A phenylalanine on one of the target's helices lies among leucine and isoleucine side chains, forming an oily patch edged with charged residues. The target is a bacterial DUF86 domain-containing protein, and the binder is a nanobody.

Target sequence: MSGAKNFVMLMRLHCEKVVSKVHGKTYADWVQDENLRDAVCMRLLSLAESIKKYLDVCPTLVETYPDIPWSEIVRFRDKVAHHCAGIDFDLVWQIVETDIPPLSRVIDELLTRENHSL

Starting nanobody: QVQLQESGGGLVQAGGSLRLSCAASGGDGRPPLMAWFRQAPGKAREFAAGIIRARETTDYEDSVKGRFTISRDNAKNTMYLQMNSLKPEDTAVYYCAAVTHGWYPLLREEDRYKYWGKGTQVTVSS

Folding the sequences together gives this model.
């Protein structure tokens, strides 16, 4: 398995874990469950790290999928790591609800491309 | 491409009220994060109020809290800033700003907003 393919598989894993952790949860659950918020945030940080590593070896990703804000996803890691007290968890819930699905579809396409390029 | 157009600025006496509007168009027309920034003469632009559309969560700079109310009308794709009990120090150009994704979790940070209106002048006389 190439190093690039391995990073895409990690991206998929972290997306799947985010979806799994919030499955069946409501916004009311989210507001009251600090452990859930911390777990999802950790998965999003790991996702952003995997994306950064893939971008390091395959920078054409940005041109191929310009609708995904790759640079801002990578900067999410830096902002959260340095500014934990300022995290707006309603924005994190927004990421889970609306930004993860289109990103997950792109990750599935990337895996298909990596499989075909051998 | 999201386009933002502010309106509702003007001249008002201290203690008065104004309502600013920011109409969003283009792209999908529904930015998940929107905010008002303001720039007084000779000063850096600063955060005034922000809103997360999905949950209508709001945030306010301390000097406007309790006097300003941010809201939105999803049907019109328009964000509002109701400004009450206006003071001369509220005099500024008010800018509408937006981001089209949630990957920017720090609502107050100016340099992360991708889309900006041209601004509307608010002048509060003593």
């Amino acid at each position: 398995m190439s190093g690039a393919k391995n990073f895409v598989m990690l991206m998929r894993l972290h997306c799947e874990k985010v979806v799994s952790k919030v499955h069946g949860k409501t916004y009311a659950d989210w507001v009251q469950d600090e452990n859930l918020r911390d777990a999802v945030c950790m998965r999003l940080l790991s996702l952003a790290e995997s994306i950064k590593k893939y971008l390091d070896v395959c920078p054409t990703l940005v041109e191929t999928y310009p609708d995904i804000p790759w640079s801002e996803i990578v900067r999410f890691r830096d902002k959260v790591a340095h500014h934990c007290a300022g995290i707006d968890f309603d924005l994190v819930w927004q990421i889970v609800e609306t930004d993860i699905p289109p990103l997950s579809r792109v990750i599935d396409e990337l895996l298909t491309r990596e499989n075909h390029s051998l | 491409q999201v386009q933002l157009q502010e309106s509702g600025g003007g001249l008002v006496q201290a203690g008065g009220s104004l309502r600013l509007s920011c109409a969003a168009s283009g792209g999908d027309g529904r930015p998940p994060l929107m905010a008002w920034f303001r720039q007084a003469p000779g000063k850096a632009r600063e955060f005034a109020a922000g809103i997360i559309r999905a949950r209508e969560t709001t945030d306010y700079e301390d000097s406007v809290k309790g006097r300003f109310t941010i809201s939105r009308d999803n049907a019109k794709n328009t964000m509002y800033l109701q400004m009450n009990s206006l003071k001369p120090e509220d005099t500024a150009v008010y800018y509408c700003a937006a981001v089209t994704h949630g990957w920017y979790p720090l609502l107050r940070e100016e340099d992360r907003y991708k889309y900006w209106g041209k601004g509307t002048q608010v002048t509060v006389s003593s």

Every structure and effect described here is computed, with the binding interface judged in a model rather than measured. Residues are numbered sequentially along each chain, without an antibody numbering scheme.

That phenylalanine is the target's Phe76. At the start, the binder's CDR3 loop covers it with Trp103 and Pro105, while CDR1 and CDR2 meet the target around Leu91. All mutations are in the binder, and each variant is built on and compared with the best design so far.

With A54V in CDR2 and G102A and Y104I in CDR3, predicted binding improves. Val54 turns a glancing contact with target Gln94 into packing and a backbone hydrogen bond. Ala102 keeps glycine's backbone hydrogen bond to target Asp99 and adds packing against Leu91, Gln94 and Ile95. Ile104 rests on target Lys79, whereas the tyrosine only grazed the surface. Modest nonpolar groups seem to fill unused space, though the credit cannot be divided. All three mutations are carried forward.

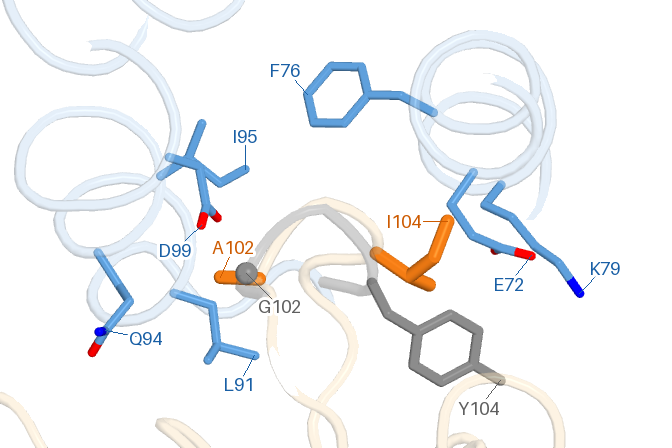
G102A and Y104I near target Lys79, Leu91, Gln94, Ile95 and Asp99, with old side chains gray, new ones orange and target residues blue. Each close-up shows one of several predicted models, with close polar atoms joined by dashes; only those that persist from model to model count as bonds in the text.

The W103F, L106S variant's affinity is estimated to be much higher than that of the best design so far. Phe103 gives up tryptophan's reach to target Leu44, Ile100 and Leu103 but keeps Ile73, Phe76, Ile95 and Asp99. Ser106 leaves target Lys79 and His83, which the leucine touched. Elsewhere, binder Pro32 gains packing on target Thr98, and binder Arg53 gains hydrogen bonds to Gln94 and Thr98. Smaller CDR3 side chains may let the other loops settle closer. Both mutations are kept.

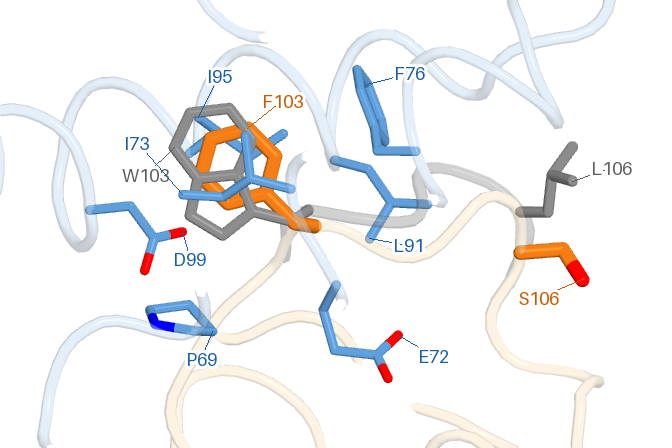
W103F and L106S with target Ile73, Phe76, Leu91, Ile95 and Asp99.

The modelled grip of the R55K, I104F variant loosens sharply. Lys55 lies against target Tyr27 just as arginine did. Ile104, which by now packs on target Leu91, becomes a phenylalanine that scarcely reaches it, and binder Arg53 loses its backbone hydrogen bond to target Gln94. A rigid ring may fit poorly where a branched chain sat, and neither mutation is kept.

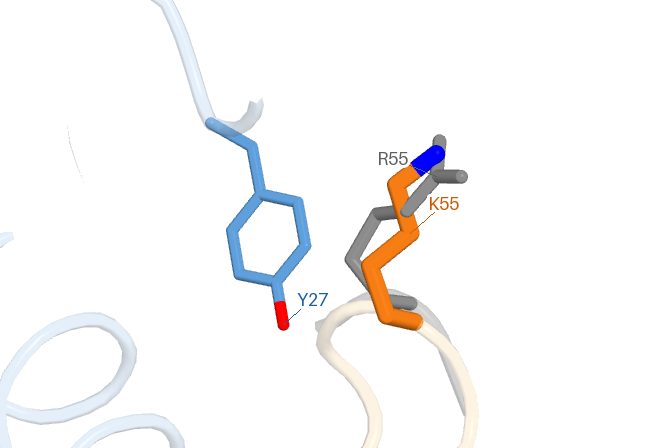
R55K beside target Tyr27.

With T57V and A102P introduced, predicted affinity falls steeply. Valine resembles threonine in shape but lacks its hydroxyl, so position 57 still touches target Asp90 without hydrogen bonding to it. Proline has no backbone NH, and position 102 loses its hydrogen bond to target Asp99. Binder Pro32 also leaves Gln94 and Thr98. Leaving these carboxylates without their partners probably costs more than packing can repay, and the variant is dropped.

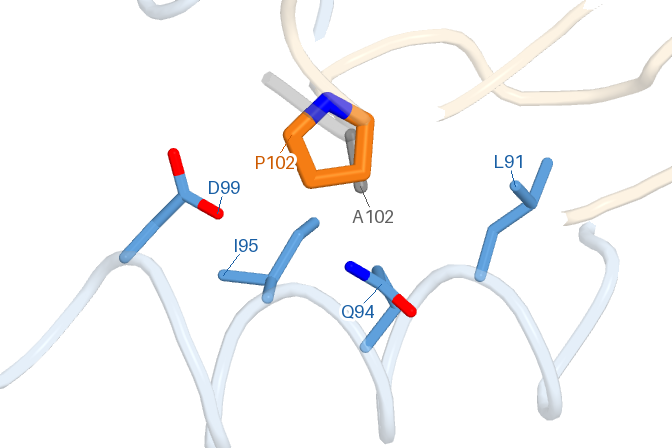
A102P with target Leu91, Gln94, Ile95 and Asp99.

P105I yields a binder expected to grip the target more firmly. In the best design so far, this CDR3 proline only brushes target Lys79 and Leu91. Isoleucine packs against Phe76 and Lys79, whose long hydrocarbon stem can offer a nonpolar surface despite its charged tip. Binder Glu109 also gains a salt bridge to target Arg75. This gain belongs to one mutation, and Ile105 is carried forward.

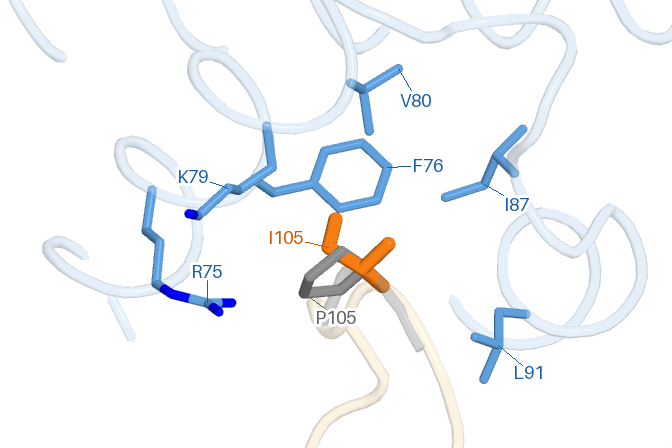
P105I among target Arg75, Phe76, Lys79 and Val80.

The A102G, F103W, I104G variant reduces predicted binding. Trp103 again reaches target Leu44, Ile100 and Leu103, but Gly102 gives up packing on Gln94 and Ile95, and Gly104 only skims Leu91. Binder Pro32 loses its hold on target Gln94 and Thr98. A larger ring evidently does not make up for the other losses, so the variant is set aside.

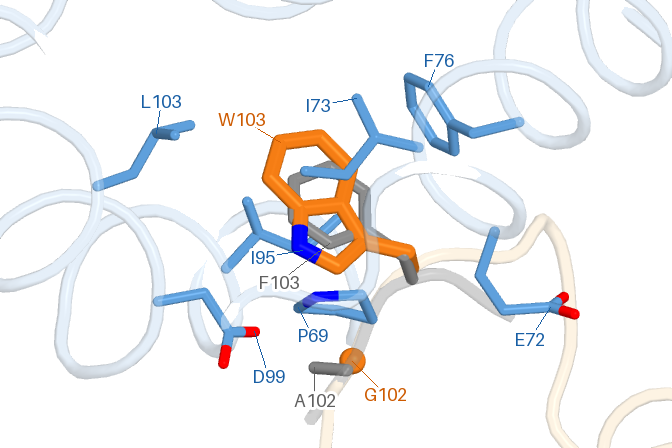
F103W and A102G with target Ile73, Phe76, Ile95, Asp99 and Leu103.

With I52Q, A102I and I105M, predicted binding weakens greatly. The model cannot place this binder with confidence, so the new contacts are unknown. Ile52 had packed against target Asp90, Leu91 and Gln94, Ala102 against Gln94 and Ile95, and Ile105 against Phe76 and Lys79. Added polarity at 52 or bulk at 102 could be responsible, but that is conjecture. None of the mutations is kept.

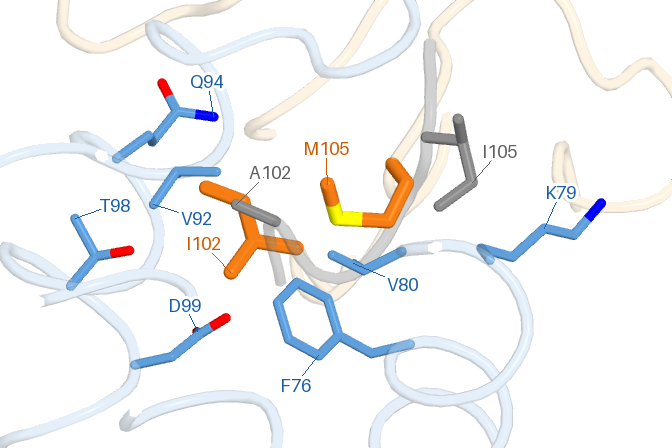
I105M and A102I near target Phe76, Lys79, Gln94 and Asp99.

The L33N, V54Y, S106T variant's affinity is estimated to be far lower. In CDR1, Asn33 trades leucine's packing on target Leu91 for a hydrogen bond to Gln94. Tyr54 moves to Thr98, abandoning valine's contacts with Trp93 and Gln94, while Thr106 stays peripheral. Binder Arg53 gains a salt bridge to target Asp99, yet the new polar contacts apparently cannot replace the lost packing. The variant is discarded.

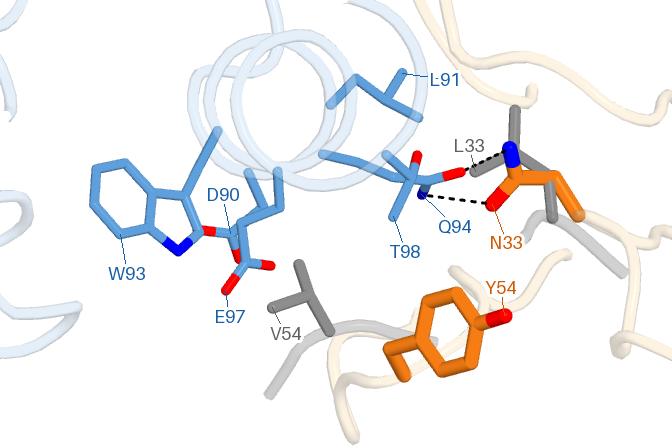
V54Y and L33N with target Leu91, Trp93, Gln94 and Thr98.

The computed grip of the F103Y, I105D, S106T variant loosens markedly. Tyr103 touches the same residues as phenylalanine, and Thr106 makes no lasting contact. Asp105 forms a salt bridge with target Lys79 but no longer covers Phe76, and the binder loses the salt bridges from Glu109 to target Arg75 and from Arg112 to target Glu72. A charge beside the oily patch is the likeliest culprit, even with a partner available. The best design so far stands.

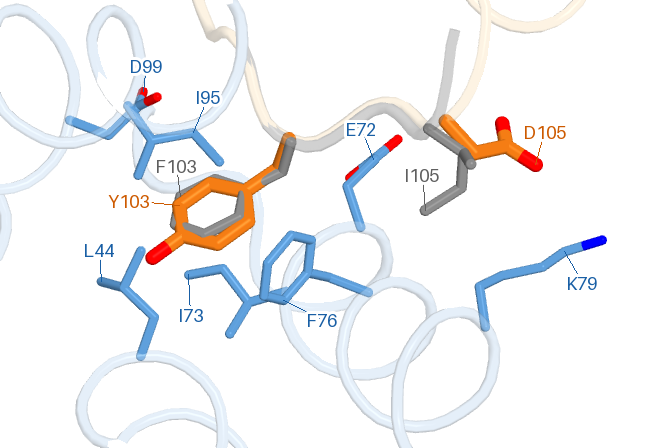
F103Y and I105D with target Glu72, Ile73, Phe76, Lys79 and Ile95.

With R112H introduced, predicted affinity falls. Arg112 in CDR3 forms a salt bridge with target Glu72 and lies against Arg75, despite their like charges. Histidine, shorter and mostly neutral, hardly reaches Glu72. The bridge and packing therefore seem to outweigh the repulsion, and arginine stays.

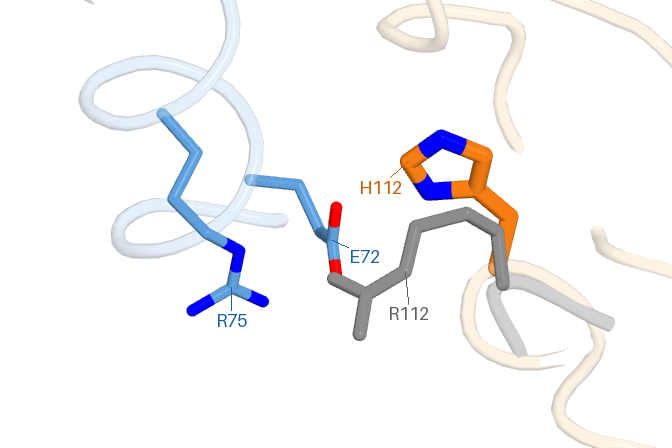
R112H beside target Glu72 and Arg75.

I105V yields a binder predicted to grip the target about as firmly as the best design so far. Valine, one carbon shorter, keeps the packing on target Lys79 but loses Phe76. This suggests that a branched nonpolar group against the lysine matters more here than reaching the ring. With no clear gain, Ile105 is retained.

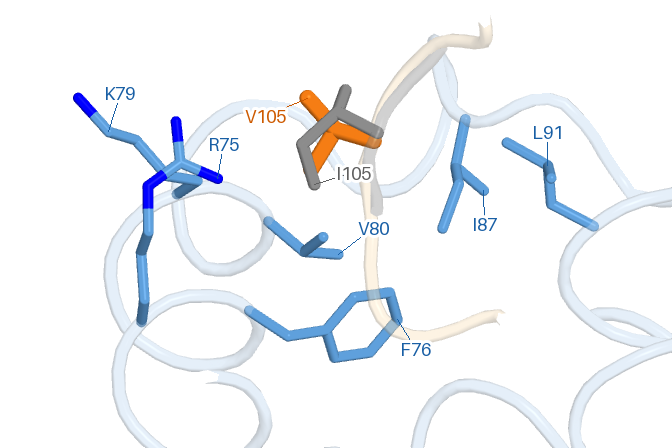
I105V with target Phe76, Lys79 and Val80.

The I52M, R53L, F103S variant greatly reduces predicted binding. No reliable docked arrangement emerges, so only the old contacts offer clues. Serine is too small to replace Phe103 across target Ile73, Phe76 and Ile95, leucine has no polar side chain to stand in for Arg53 near Thr98, and methionine reshapes the group resting on Leu91. Any of these could contribute, and all are dropped.

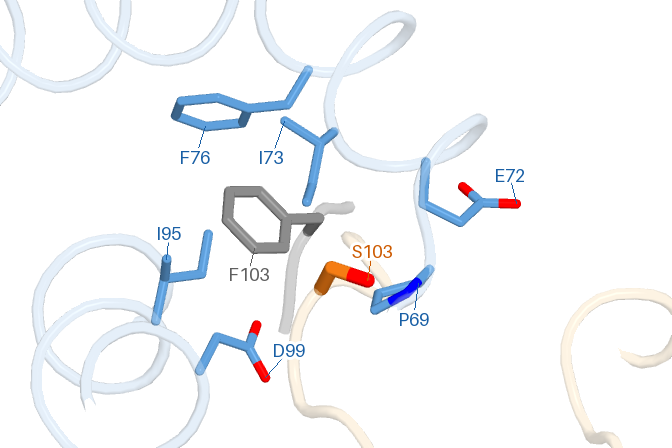
F103S with target Ile73, Phe76, Ile95 and Asp99.

With F103Y and I104D, computed binding weakens severely, and the binder's placement is again uncertain. Phe103 had covered the oily patch and Ile104 had rested on target Leu91. Tyrosine preserves the ring, whereas aspartate brings a negative charge to a nonpolar contact near an already acidic surface. That makes I104D the stronger suspect, though unproven. Neither mutation is kept.

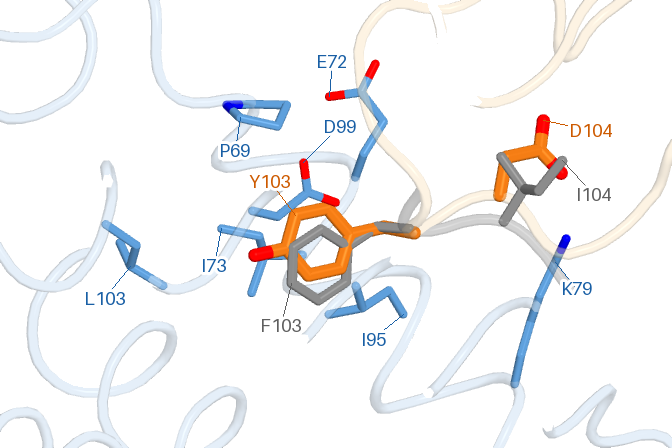
F103Y and I104D near target Glu72, Ile73, Lys79, Ile95 and Asp99.

The R55G, I104G variant's affinity is estimated to be lower. The glycines give up packing on target Tyr27 and Leu91, respectively. CDR2 finds new hydrogen bonds, from binder Glu56 to target Asp90 and from Thr57 to target Asp88, while Arg53 loses its backbone bond to Gln94. These gains appear to fall short of the losses, and the variant is not adopted.

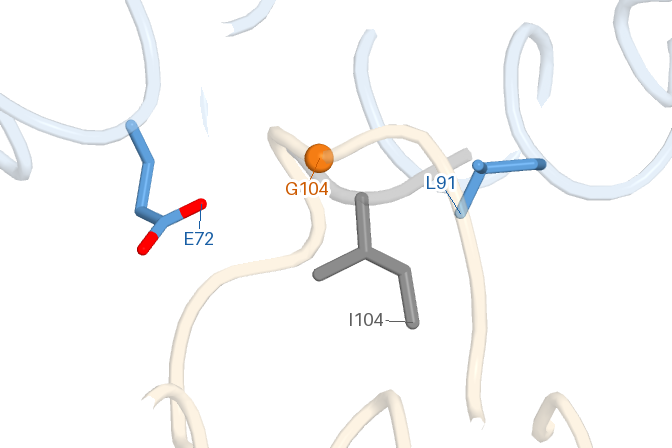
I104G with target Glu72 and Leu91.

The predicted grip of the R53K, A102F, F103L variant loosens greatly. Lys53 fails to maintain arginine's hydrogen bonds to target Gln94 and Thr98. Phe102 keeps alanine's contacts and adds Thr98, but Leu103 on the binder holds only target Ile73 and Ile95, losing Glu72, Phe76 and Asp99. Moving the ring one position along seems a poor substitute for covering the patch, and the variant is dropped.

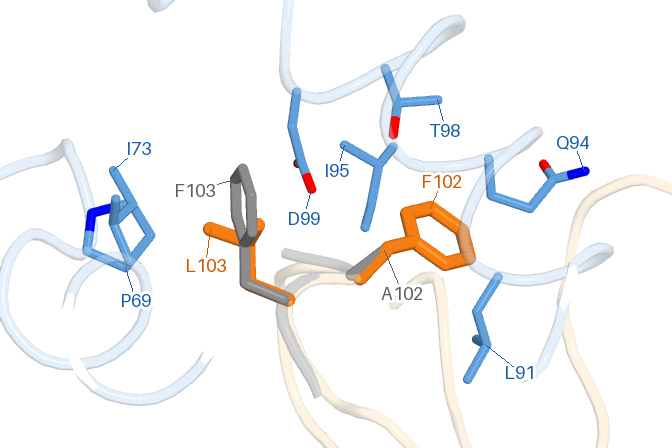
F103L and A102F with target Ile73, Gln94, Ile95, Thr98 and Asp99.

With P32I, I52T and F103Y introduced, predicted affinity holds roughly steady. Ile32 keeps target Gln94 but loses Thr98, and Thr52 makes only light contact with Leu91 and Gln94. Tyr103 retains phenylalanine's partners and adds target Pro69. Tyrosine can thus be tolerated here, which points toward its companion mutations in the earlier variants, although gains and losses may be cancelling. The best design so far is unchanged.

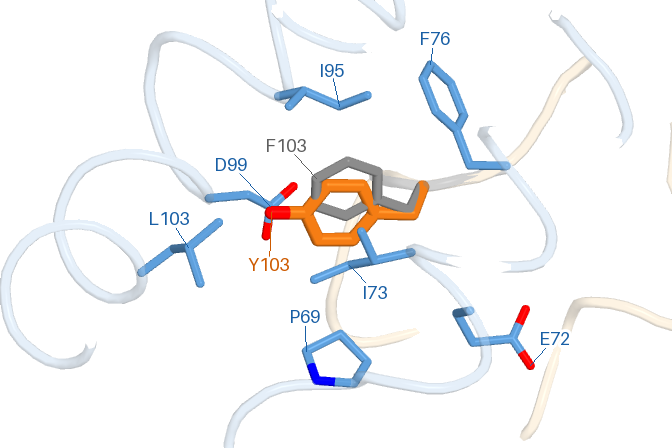
F103Y with target Pro69, Glu72, Ile73, Phe76 and Ile95.

L33V with I104Y yields a binder expected to grip the target far less firmly. Both original side chains packed on target Leu91. Val33 has no stable contact, Tyr104 merely grazes Phe76 and Leu91, and binder Arg53 loses its hydrogen bonds to target Gln94 and Thr98. Uncovering Leu91 from two sides plausibly unsettles the neighbouring loops, and neither mutation is kept.

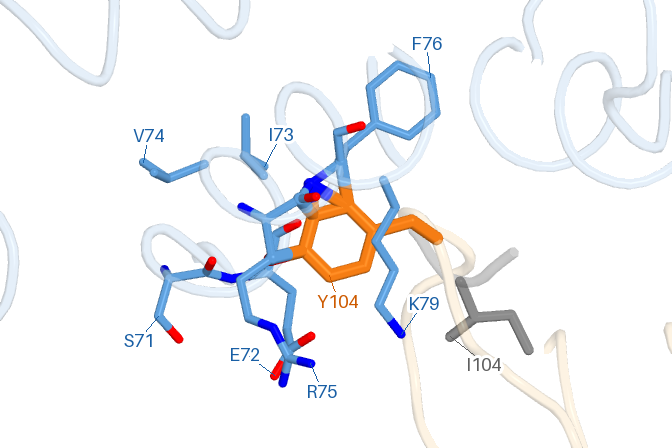
I104Y near target Glu72, Arg75, Phe76 and Lys79.

The best design overall carries A54V, G102A, W103F, Y104I, P105I and L106S. It is predicted to bind far better than the starting nanobody, with a confidently modelled interface.

Final sequence: QVQLQESGGGLVQAGGSLRLSCAASGGDGRPPLMAWFRQAPGKAREFAAGIIRVRETTDYEDSVKGRFTISRDNAKNTMYLQMNSLKPEDTAVYYCAAVTHAFIISLREEDRYKYWGKGTQVTVSS

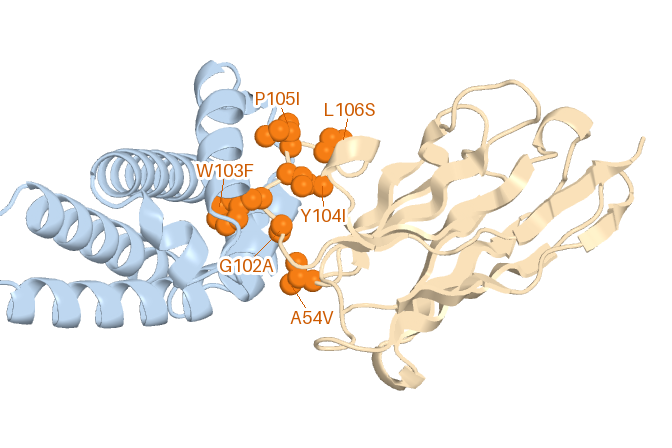
The final complex, with the target pale blue, the binder pale orange and side chains that differ from the start as orange spheres.

For this target, the predictions favor a phenylalanine-sized ring at binder position 103, covering target Ile73, Phe76 and Ile95. Beside it, they favor alanine at 102, with its backbone free to hydrogen bond to target Asp99, isoleucine or valine at 105 against target Lys79, and a small serine at 106. Aliphatic side chains at binder positions 33, 52 and 104 cover target Leu91, while binder Pro32, Arg53 and Val54 gather around target Gln94. At the polar rim, the favored pairings are binder Thr57 with target Asp90, binder Glu109 with target Arg75, and binder Arg112 with target Glu72.

The predictions disfavor variants with aspartate at 104 or 105, a ring or glycine at 104, proline or bulk at 102, a nonaromatic residue at 103, or histidine at 112. Most of these were seen only alongside other mutations, so they are cautions rather than rules. Overall, the models favor snug, moderately sized nonpolar side chains that leave the surrounding hydrogen bonds and salt bridges intact.